Mutational analysis of a minibinder against a cupin domain-containing protein

The target was a cupin domain-containing protein from Bacillaceae: MIMENIQKSSATPDLFFNLKNNFSIRCKRNDENILYSAGSTQIPSMTDNSIGELHLSTGYIREPHWHNTGELNRLVSGSASIGTLDPNTHEIYIYRLTKPGDGVFIPMGWLHWVTGNQDNTQIELTFNNSILETTELSDVLRLTPLKIFQLAYGMDIENLNKLVSPITETVIIGPAK

The starting minibinder was: NPYRARMSESRREELSELKELRAELRSLIEELKSSPKLSRVDREIIEMLEEMIESAERKIARLEAAMA

Here is the predicted structure of the unmutated complex.
């Protein structure tokens, strides 16, 4: 008897994912300095959140950036510092994460950065939005028309160009050497 | 042995980069400490840089021992 495939729907829930694949790579500076992320683009049924995994070695930095979501950072291994700027008070806070489980929550829209203070630093990231819209400071510096900085701040445009022109791409993890 | 020569060359390049990093971190610390007013944030940055230096020094020591 040929059994009809009663359980065959046109779609199986896409619930399984391995974050450490090439489809999840947001930045690979080198083999030790990688940012993975996954949201609804990678896992279509994950419509409410997204995750990331940041790998840093000593002296590497996830550049200053902000995004349209809060971010929970949790140390898995190594040692890191997470800095942030409170946009309401203009205070800077820097937190050292030195033990597995140490965590820092970054509110939505707050400028922040992450330094690798030891090799094999790994931080798990959780976001409360399935699609990240991230502004990287490297893009702000290299893409904002220099005239806008001159008009806003009275800066000398020749000197400003000398300072920002070495930034030729989105950095995400630096140094870009 | 070209394989061993390439591995030794790679280790020398890594060692050079680590020593350069250490020198840059030390220079940053000296600059911060030369400020007449060390802020709370400055002190946190100094501690961060000191940890990075310690990490680099451990790796430098391991590489130099492996190359001896």
């Amino acid at each position: 008897m040929i059994m009809e495939n009663i359980q065959k729907s046109s779609a199986t829930p896409d619930l399984f994912f391995n974050l450490k694949n090439n489809f999840s790579i947001r930045c690979k500076r080198n083999d030790e300095n990688i940012l993975y992320s996954a949201g609804s683009t990678q896992i279509p049924s994950m419509t409410d959140n997204s995750i990331g995994e940041l790998h840093l070695s000593t002296g590497y930095i996830r550049e200053p950036h902000w995004h349209n979501t809060g971010e929970l950072n949790r140390l898995v291994s190594g040692s890191a510092s997470i800095g942030t700027l409170d946009p309401n008070t203009h205070e800077i806070y820097i937190y050292r994460l030195t033990k597995p489980g140490d965590g820092v929550f970054i509110p939505m829209g707050w400028l922040h950065w992450v330094t690798g203070n030891q090799d094999n630093t790994q931080i798990e990231l959780t976001f409360n939005n399935s699609i990240l819209e991230t502004t990287e400071l490297s893009d702000v510096l290299r893409l904002t028309p220099l005239k806008i900085f001159q008009l806003a701040y009275g800066m000398d445009i020749e000197n400003l160009n000398k300072l920002v022109s070495p930034i030729t791409e989105t950095v995400i993890i630096g140094p870009a050497k | 042995n070209p394989y061993r020569a390439r591995m030794s060359e790679s280790r020398r390049e890594e060692l050079s980069e680590l020593k350069e990093l250490r020198a840059e971190l030390r220079s940053l610390i000296e600059e911060l400490k030369s400020s007449p007013k060390l802020s709370r944030v400055d002190r946190e940055i100094i501690e961060m840089l000191e940890e990075m230096i310690e990490s680099a020094e451990r790796k430098i020591a391991r590489l130099e021992a492996a190359m001896a």

All structures and binding outcomes described here were computed rather than measured.

1. The first mutant was p.Glu17Arg/p.Arg40Gln/p.Met52Ile. In the starting binder, Glu17 had no steady partner, Arg40 bonded to target Glu91 and the Ile92 backbone, and Met52 lay against target Thr58, Gly59, Thr115 and Asn117. For this binder, the combination was predicted to help binding, and it became the baseline. Arg17 hydrogen-bonded to the target's Thr58 backbone and rested on Tyr60, while Gln40 disengaged and Ile52 kept only Asn117. The new attachment from helix 2 may have outweighed those losses, although no mutation was tested alone.

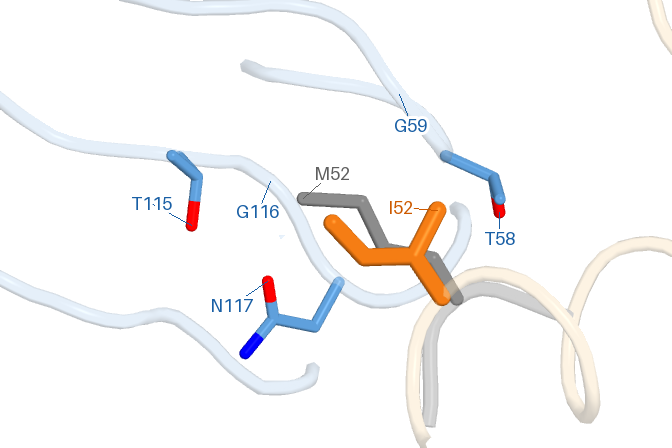
The p.Met52Ile site near target Thr58, Thr115 and Asn117, with the old side chain gray, the new one orange and target residues blue. Throughout, dashed lines are the polar contacts of just the one model drawn; the text counts only contacts that most of the models share.

2. The mutation p.Val41Leu enlarged a helix 3 residue that touched target Ile92. There was reason to expect neither stronger nor weaker binding, and the baseline was kept. Leu41 reached both Ile92 and Ile94 of the target, but binder Glu44 lost Ile94, suggesting an even exchange of packing.

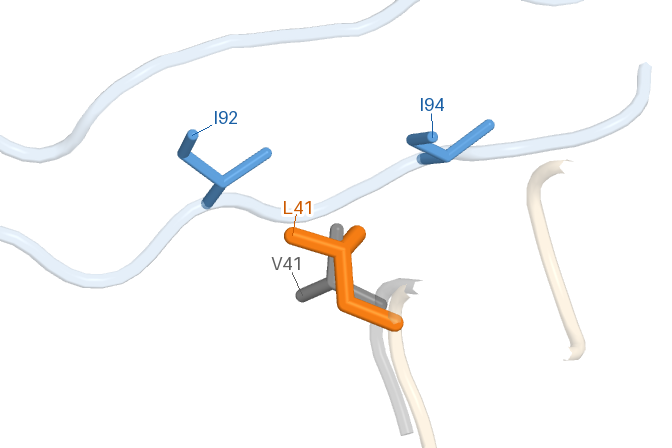
The p.Val41Leu site beside target Ile92 and Ile94.

3. In p.Leu21Val/p.Ile52Val, two side chains were shortened: Leu21 had contacted target Thr58 and Gly59, and Ile52 target Asn117. One would expect this mutant to bind far more weakly than the baseline. It could not be placed reliably on the target, perhaps because two valines left this patch underfilled.

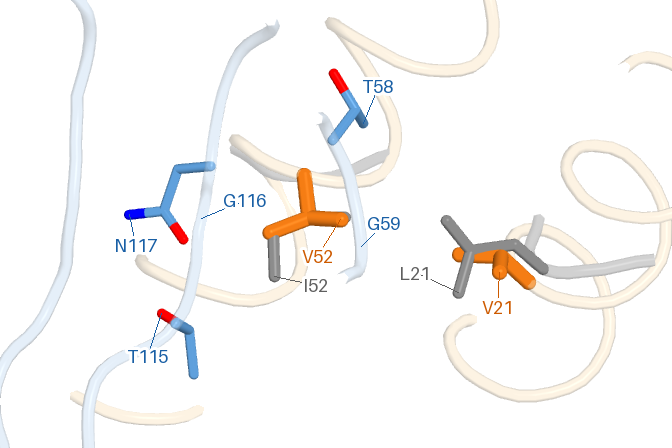
The p.Leu21Val/p.Ile52Val sites near target Thr58, Gly59 and Asn117.

4. The mutant p.Glu44Gln/p.Ser55Leu altered Glu44, which leaned on target Ile94, and Ser55, which hydrogen-bonded to the target's Asn117 backbone and touched Gln118. The pair was expected to weaken the complex greatly. No dependable binding geometry emerged. Leucine is bulkier than serine and lacks its hydroxyl, a plausible cause, though Gln44 may have contributed.

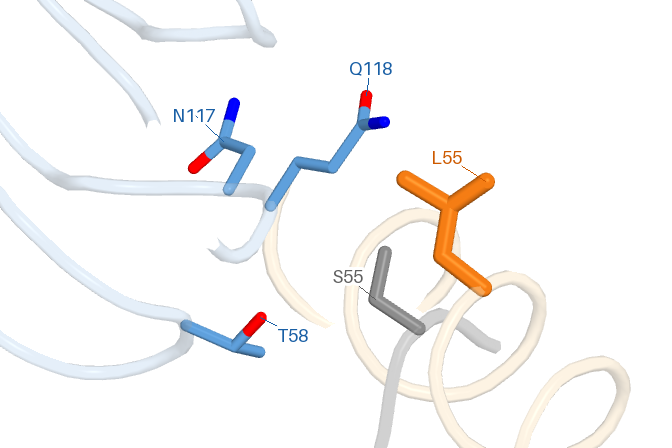
The p.Ser55Leu site with target Thr58, Asn117 and Gln118.

5. In p.Ile45Thr/p.Glu47Arg/p.Ile52Thr, the two isoleucines had rested on target Ile94 and Asn117, respectively, and Glu47 had formed a salt bridge with target Arg96. These mutations were predicted to hinder binding severely. Thr45 only grazed Ile94, Arg47 put a positive charge near Arg96, and Thr52 hydrogen-bonded to Asn117 while binder Glu51 and Ser55 lost their bonds to it. Repulsion and thinner packing probably acted together.

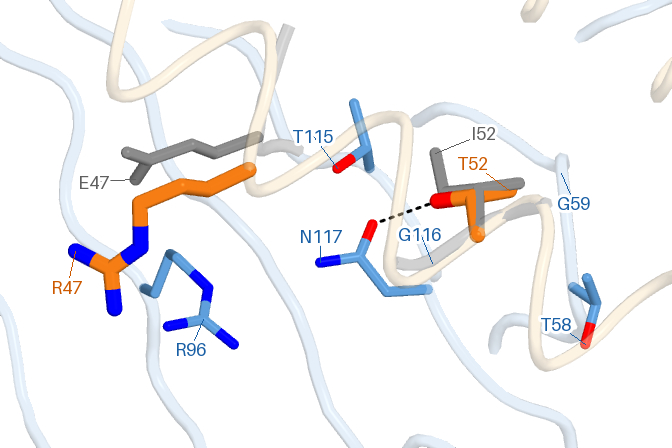
The p.Glu47Arg/p.Ile52Thr sites with target Arg96 and Asn117.

6. The mutant p.Arg17Leu/p.Met48Tyr replaced Arg17, the partner of target Thr58 and Tyr60, and Met48, which lay on the target's strand residues Ser81 and Thr115. There was reason to expect much weaker binding. The modelled complex was uncertain, but leucine could not have supplied arginine's hydrogen bond, and a rigid ring may have fitted poorly in place of flexible methionine.

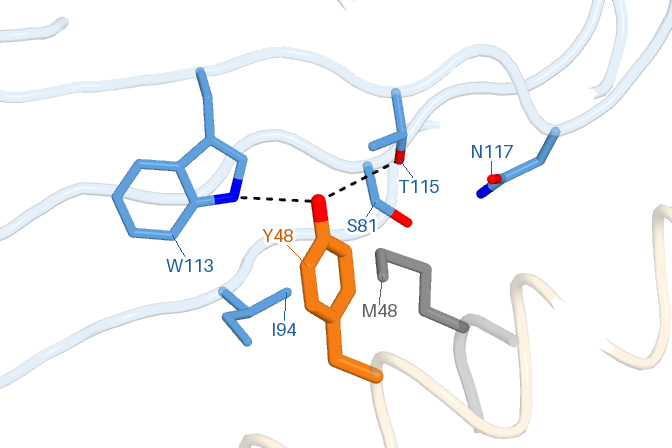
The p.Met48Tyr site among target Ser81, Trp113 and Thr115.

7. The single mutation p.Met48Gln put a polar amide where methionine had covered target Ser81 and Thr115. One would expect this mutant to bind more weakly than the baseline. Gln48 kept both contacts and hydrogen-bonded to Thr115, while binder Glu51 lost its bond to target Asn117. The new bond apparently did not make up for methionine's nonpolar surface.

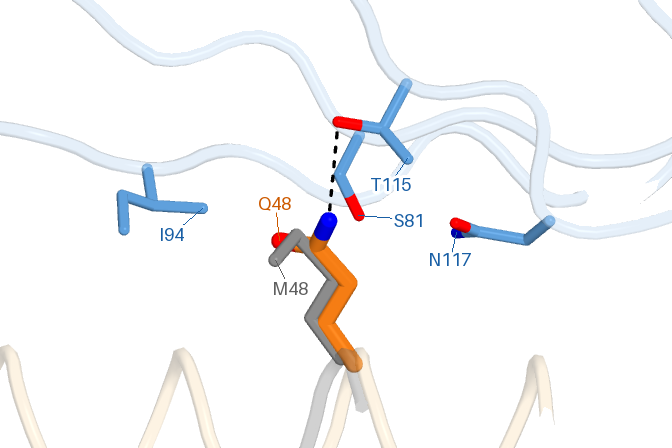
The p.Met48Gln site with target Ser81, Thr115 and Asn117.

8. The mutant p.Ile45Val/p.Glu51Leu/p.Ile52Thr changed the isoleucines facing target Ile94 and Asn117, along with Glu51, which hydrogen-bonded to target Ser79 and Asn117 and paired with Arg96. It was expected to weaken the complex greatly. No reliable arrangement was found. Losing the carboxylate that linked these polar groups was a likely factor, though inseparable from the other mutations.

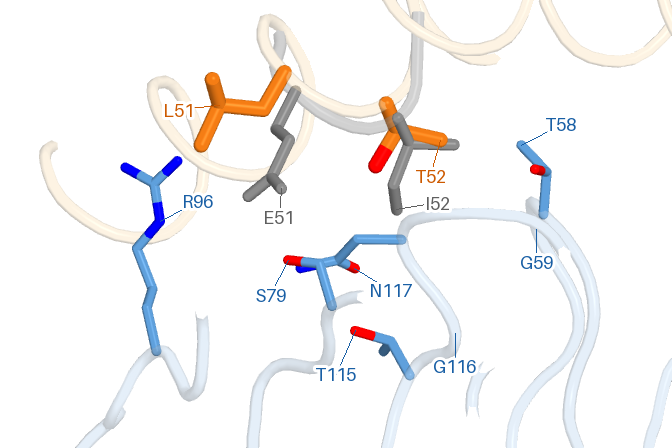
The p.Glu51Leu/p.Ile52Thr sites, overlaid on the earlier design's pose, with target Ser79, Arg96 and Asn117.

9. In p.Met7Gln/p.Leu49Phe/p.Ile52Met, only Ile52 had had a steady partner, target Asn117. For this binder, the set was predicted to be binding-neutral, and it was not retained. Gln7 and Phe49 made no lasting contact, and Met52 added target Thr115 while binder Glu51 lost its hydrogen bond to Asn117. Methionine and isoleucine thus seemed similarly suitable at position 52.

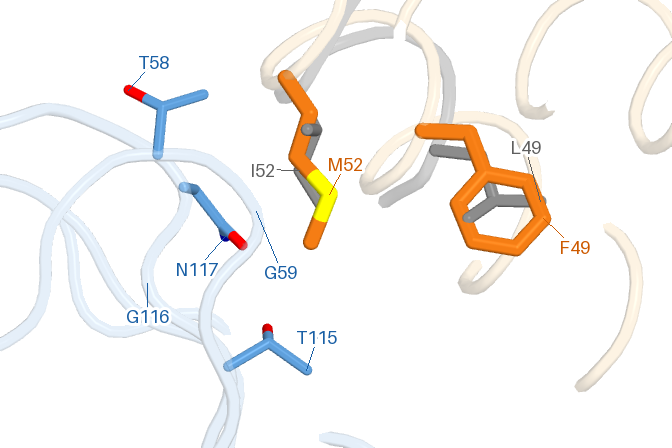
The p.Leu49Phe/p.Ile52Met sites, shown with target Thr115 and Asn117.

10. The mutant p.Glu44Asp/p.Arg58Lys preserved both charges; binder Glu44 had touched target Ile94, and binder Arg58 had brushed target Gln118. There was reason to expect stronger binding, and this became the baseline. Asp44 kept Ile94, whereas Lys58 had no steady partner. Binder Glu47 and Ser55 gained packing against target Arg96 and Thr58, respectively, so helix 3 may have settled more snugly.

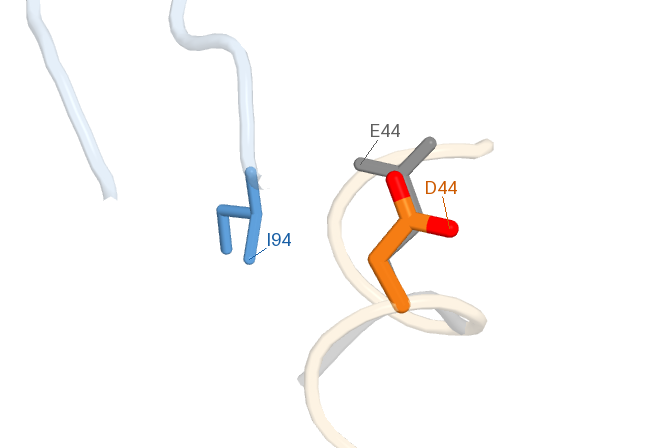
The p.Glu44Asp site beside target Ile94.

11. The mutation p.Arg11Asp reversed a charge on helix 2, at a residue with no steady target contact. One would expect this mutant to bind more tightly than the baseline, which it replaced. Asp11 also lacked a partner, and the only new feature was binder Glu14 lying near the like-charged target Asp119. The contacts did not explain the gain.

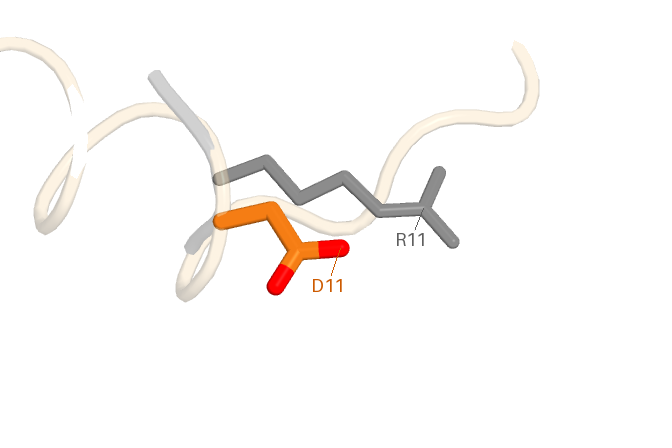
The p.Arg11Asp site, with no target residue near enough to be drawn.

12. In p.Ser16Ala/p.Glu20Lys/p.Val41Leu, Ser16 and Glu20 had made no lasting contact, while Val41 had met target Ile92. The mutations were expected to leave the complex about as stable as before, and the baseline stood. Ala16 and Lys20 remained unengaged. Leu41 again gained target Ile94 as binder residue 44 lost it, apparently repeating the earlier exchange.

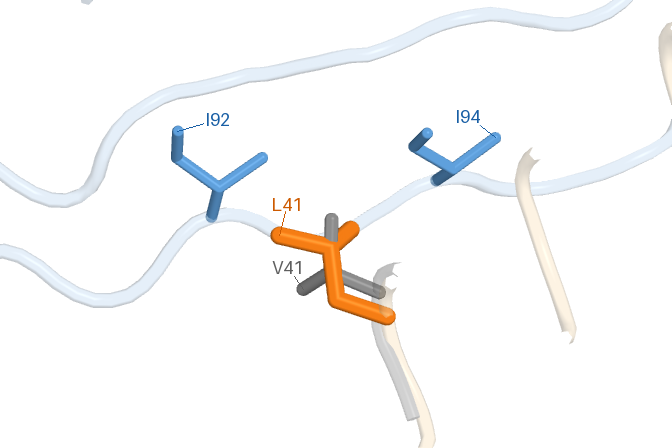
The p.Val41Leu site with target Ile92 and Ile94.

13. The mutant p.Ile45Val/p.Met48Glu/p.Lys59Met altered Ile45 on target Ile94, Met48 on target Ser81 and Thr115, and Lys59, which was salt-bridged to target Asp119. It was predicted to hinder binding severely. Val45 scarcely reached Ile94, Glu48 kept its neighbours and hydrogen-bonded to Thr115, and Met59 touched Asp119 without pairing charges. Reduced packing, a partly buried carboxylate and the missing salt bridge could each have contributed.

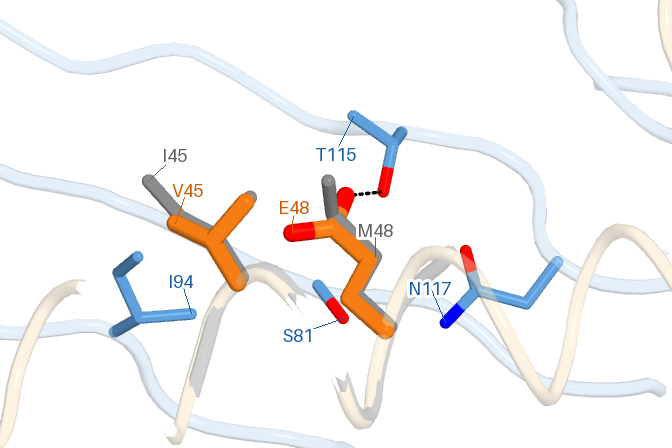
The p.Ile45Val/p.Met48Glu sites with target Ser81, Ile94 and Thr115.

14. In p.Met48Gln/p.Ser55Gly, Met48 had covered target Ser81 and Thr115, while Ser55 had touched target Thr58 and Gln118 and bonded to the Asn117 backbone. There was reason to expect much weaker binding. Gln48 met target Ser81 and Ile94 and bonded to Thr115, Gly55 only skimmed Thr58 and Asn117, and binder Glu51 lost target Ser79. The drop exceeded that for p.Met48Gln alone, implicating glycine, although the baselines differed.

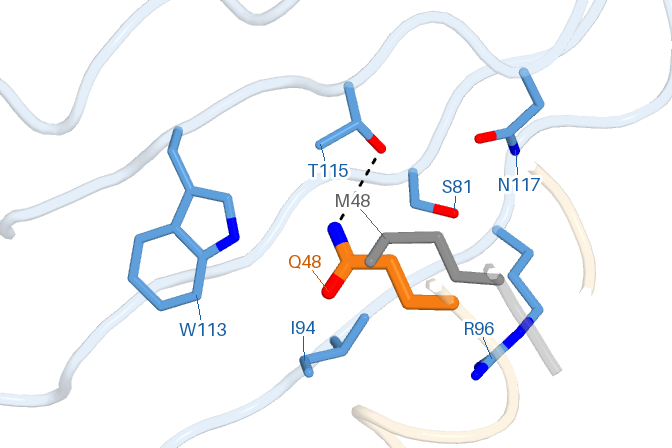
The p.Met48Gln site among target Ser81, Ile94 and Thr115.

15. The mutant p.Glu47Trp/p.Glu51Asp replaced both glutamates paired with target Arg96; Glu51 had also hydrogen-bonded to target Ser79 and Asn117. One would expect it to bind far more weakly than the baseline. Trp47 lay against Arg96 with no salt bridge, and Asp51 kept its bridge but lost both hydrogen bonds. This patch probably required reach as well as charge.

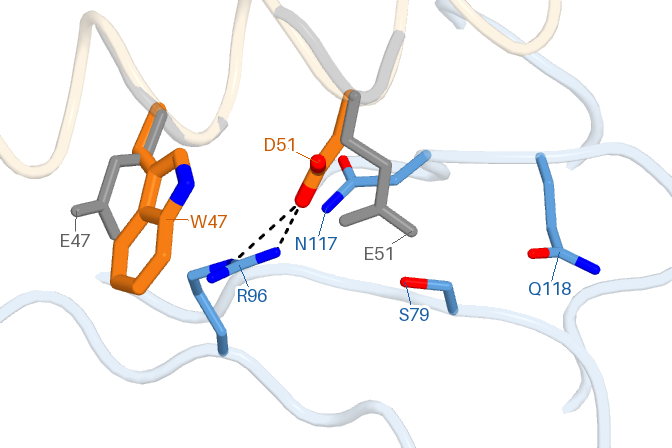
The p.Glu47Trp/p.Glu51Asp sites with target Ser79, Arg96 and Asn117.

16. In p.Leu21Lys/p.Ile45Ser/p.Ile52Tyr, the original aliphatic residues had contacted target Thr58, Ile94 and Asn117, respectively. The mutations were expected to weaken the complex greatly. The binder's position was left uncertain, so the added charge, lost nonpolar surface and aromatic bulk all remained possible causes.

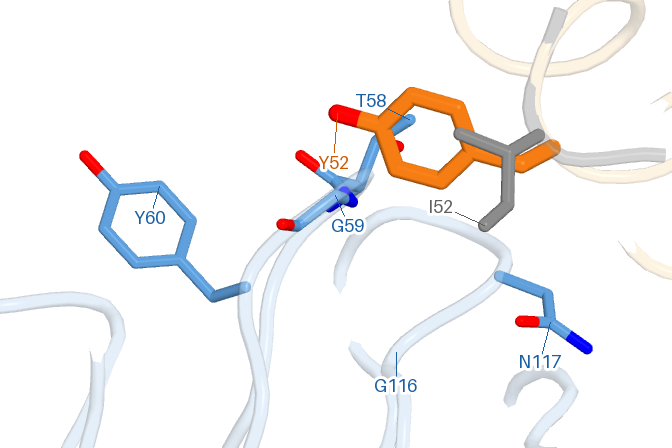
The p.Ile52Tyr site, overlaid on the earlier design's pose, with target Thr58, Tyr60 and Asn117.

17. The mutant p.Val41Ala/p.Ser55Arg/p.Lys59Glu changed Val41 on target Ile92, Ser55 among target Thr58, Asn117 and Gln118, and Lys59 opposite target Asp119. There was reason to expect much weaker binding. No trustworthy complex resulted. Arginine may have crowded the target's loops, and glutamate may have repelled Asp119.

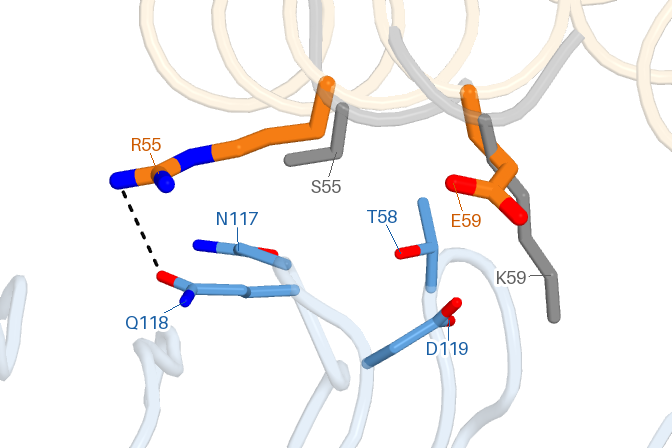
The p.Ser55Arg/p.Lys59Glu sites with target Thr58, Asn117, Gln118 and Asp119.

18. The mutation p.Ile52Glu introduced a charge where isoleucine had rested on target Asn117. One would expect this mutant to bind far more weakly than the baseline. It had no well-defined placement, plausibly because a carboxylate there would shed water without finding a compensating charge.

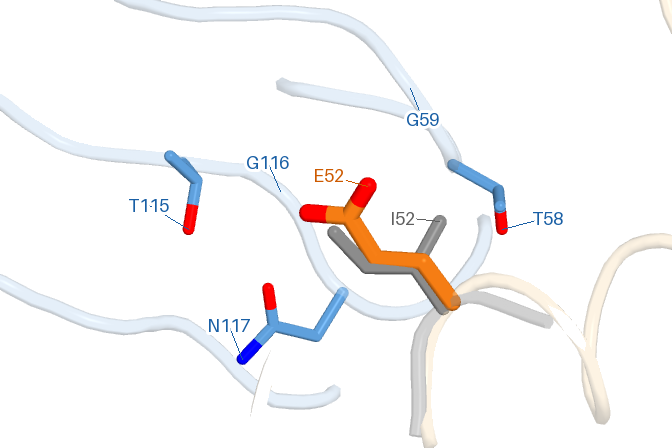
The p.Ile52Glu site near target Thr58, Thr115 and Asn117.

The best design was mutant 11, which carried p.Arg11Asp/p.Glu17Arg/p.Arg40Gln/p.Glu44Asp/p.Met52Ile/p.Arg58Lys and was predicted to bind far better than the starting minibinder: NPYRARMSESDREELSRLKELRAELRSLIEELKSSPKLSQVDRDIIEMLEEIIESAEKKIARLEAAMA

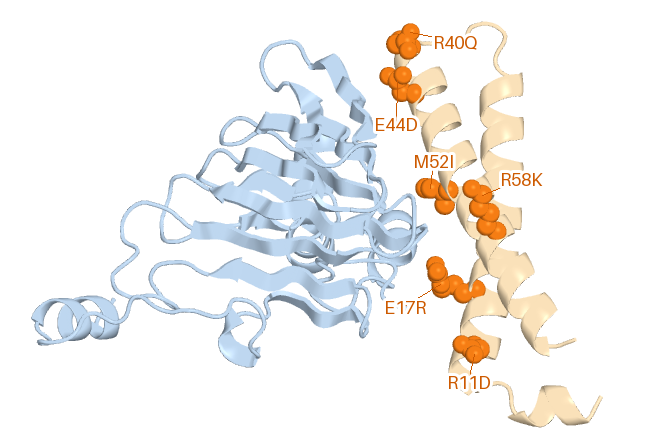
The final complex, with the target pale blue, the binder pale orange and side chains that differ from the start as orange spheres.

Overall, the predictions favored a binder whose helix 3 combined nonpolar packing with well-placed polar groups. Val41, Ile45 and Met48 covered the target's strands at Ile92, Ile94, Ser81 and Thr115, with Asp44 alongside, and isoleucine or methionine at 52 met target Asn117. Glutamates at 47 and 51 paired with target Arg96, the latter also reaching Ser79 and Asn117. The small Ser55 bonded to the target's backbone, and Lys59 complemented target Asp119. From helix 2, Arg17 and Leu21 engaged the region around target Thr58.

The clearest things to avoid, according to the predictions, were glutamine at binder position 48 and glutamate at 52, each tested alone. Combined mutations also argued, less directly, against shrinking Leu21 or Ile45, shortening Glu51, replacing Ser55 with glycine or a bulky residue, and removing or reversing the charges facing target Arg96 and Asp119.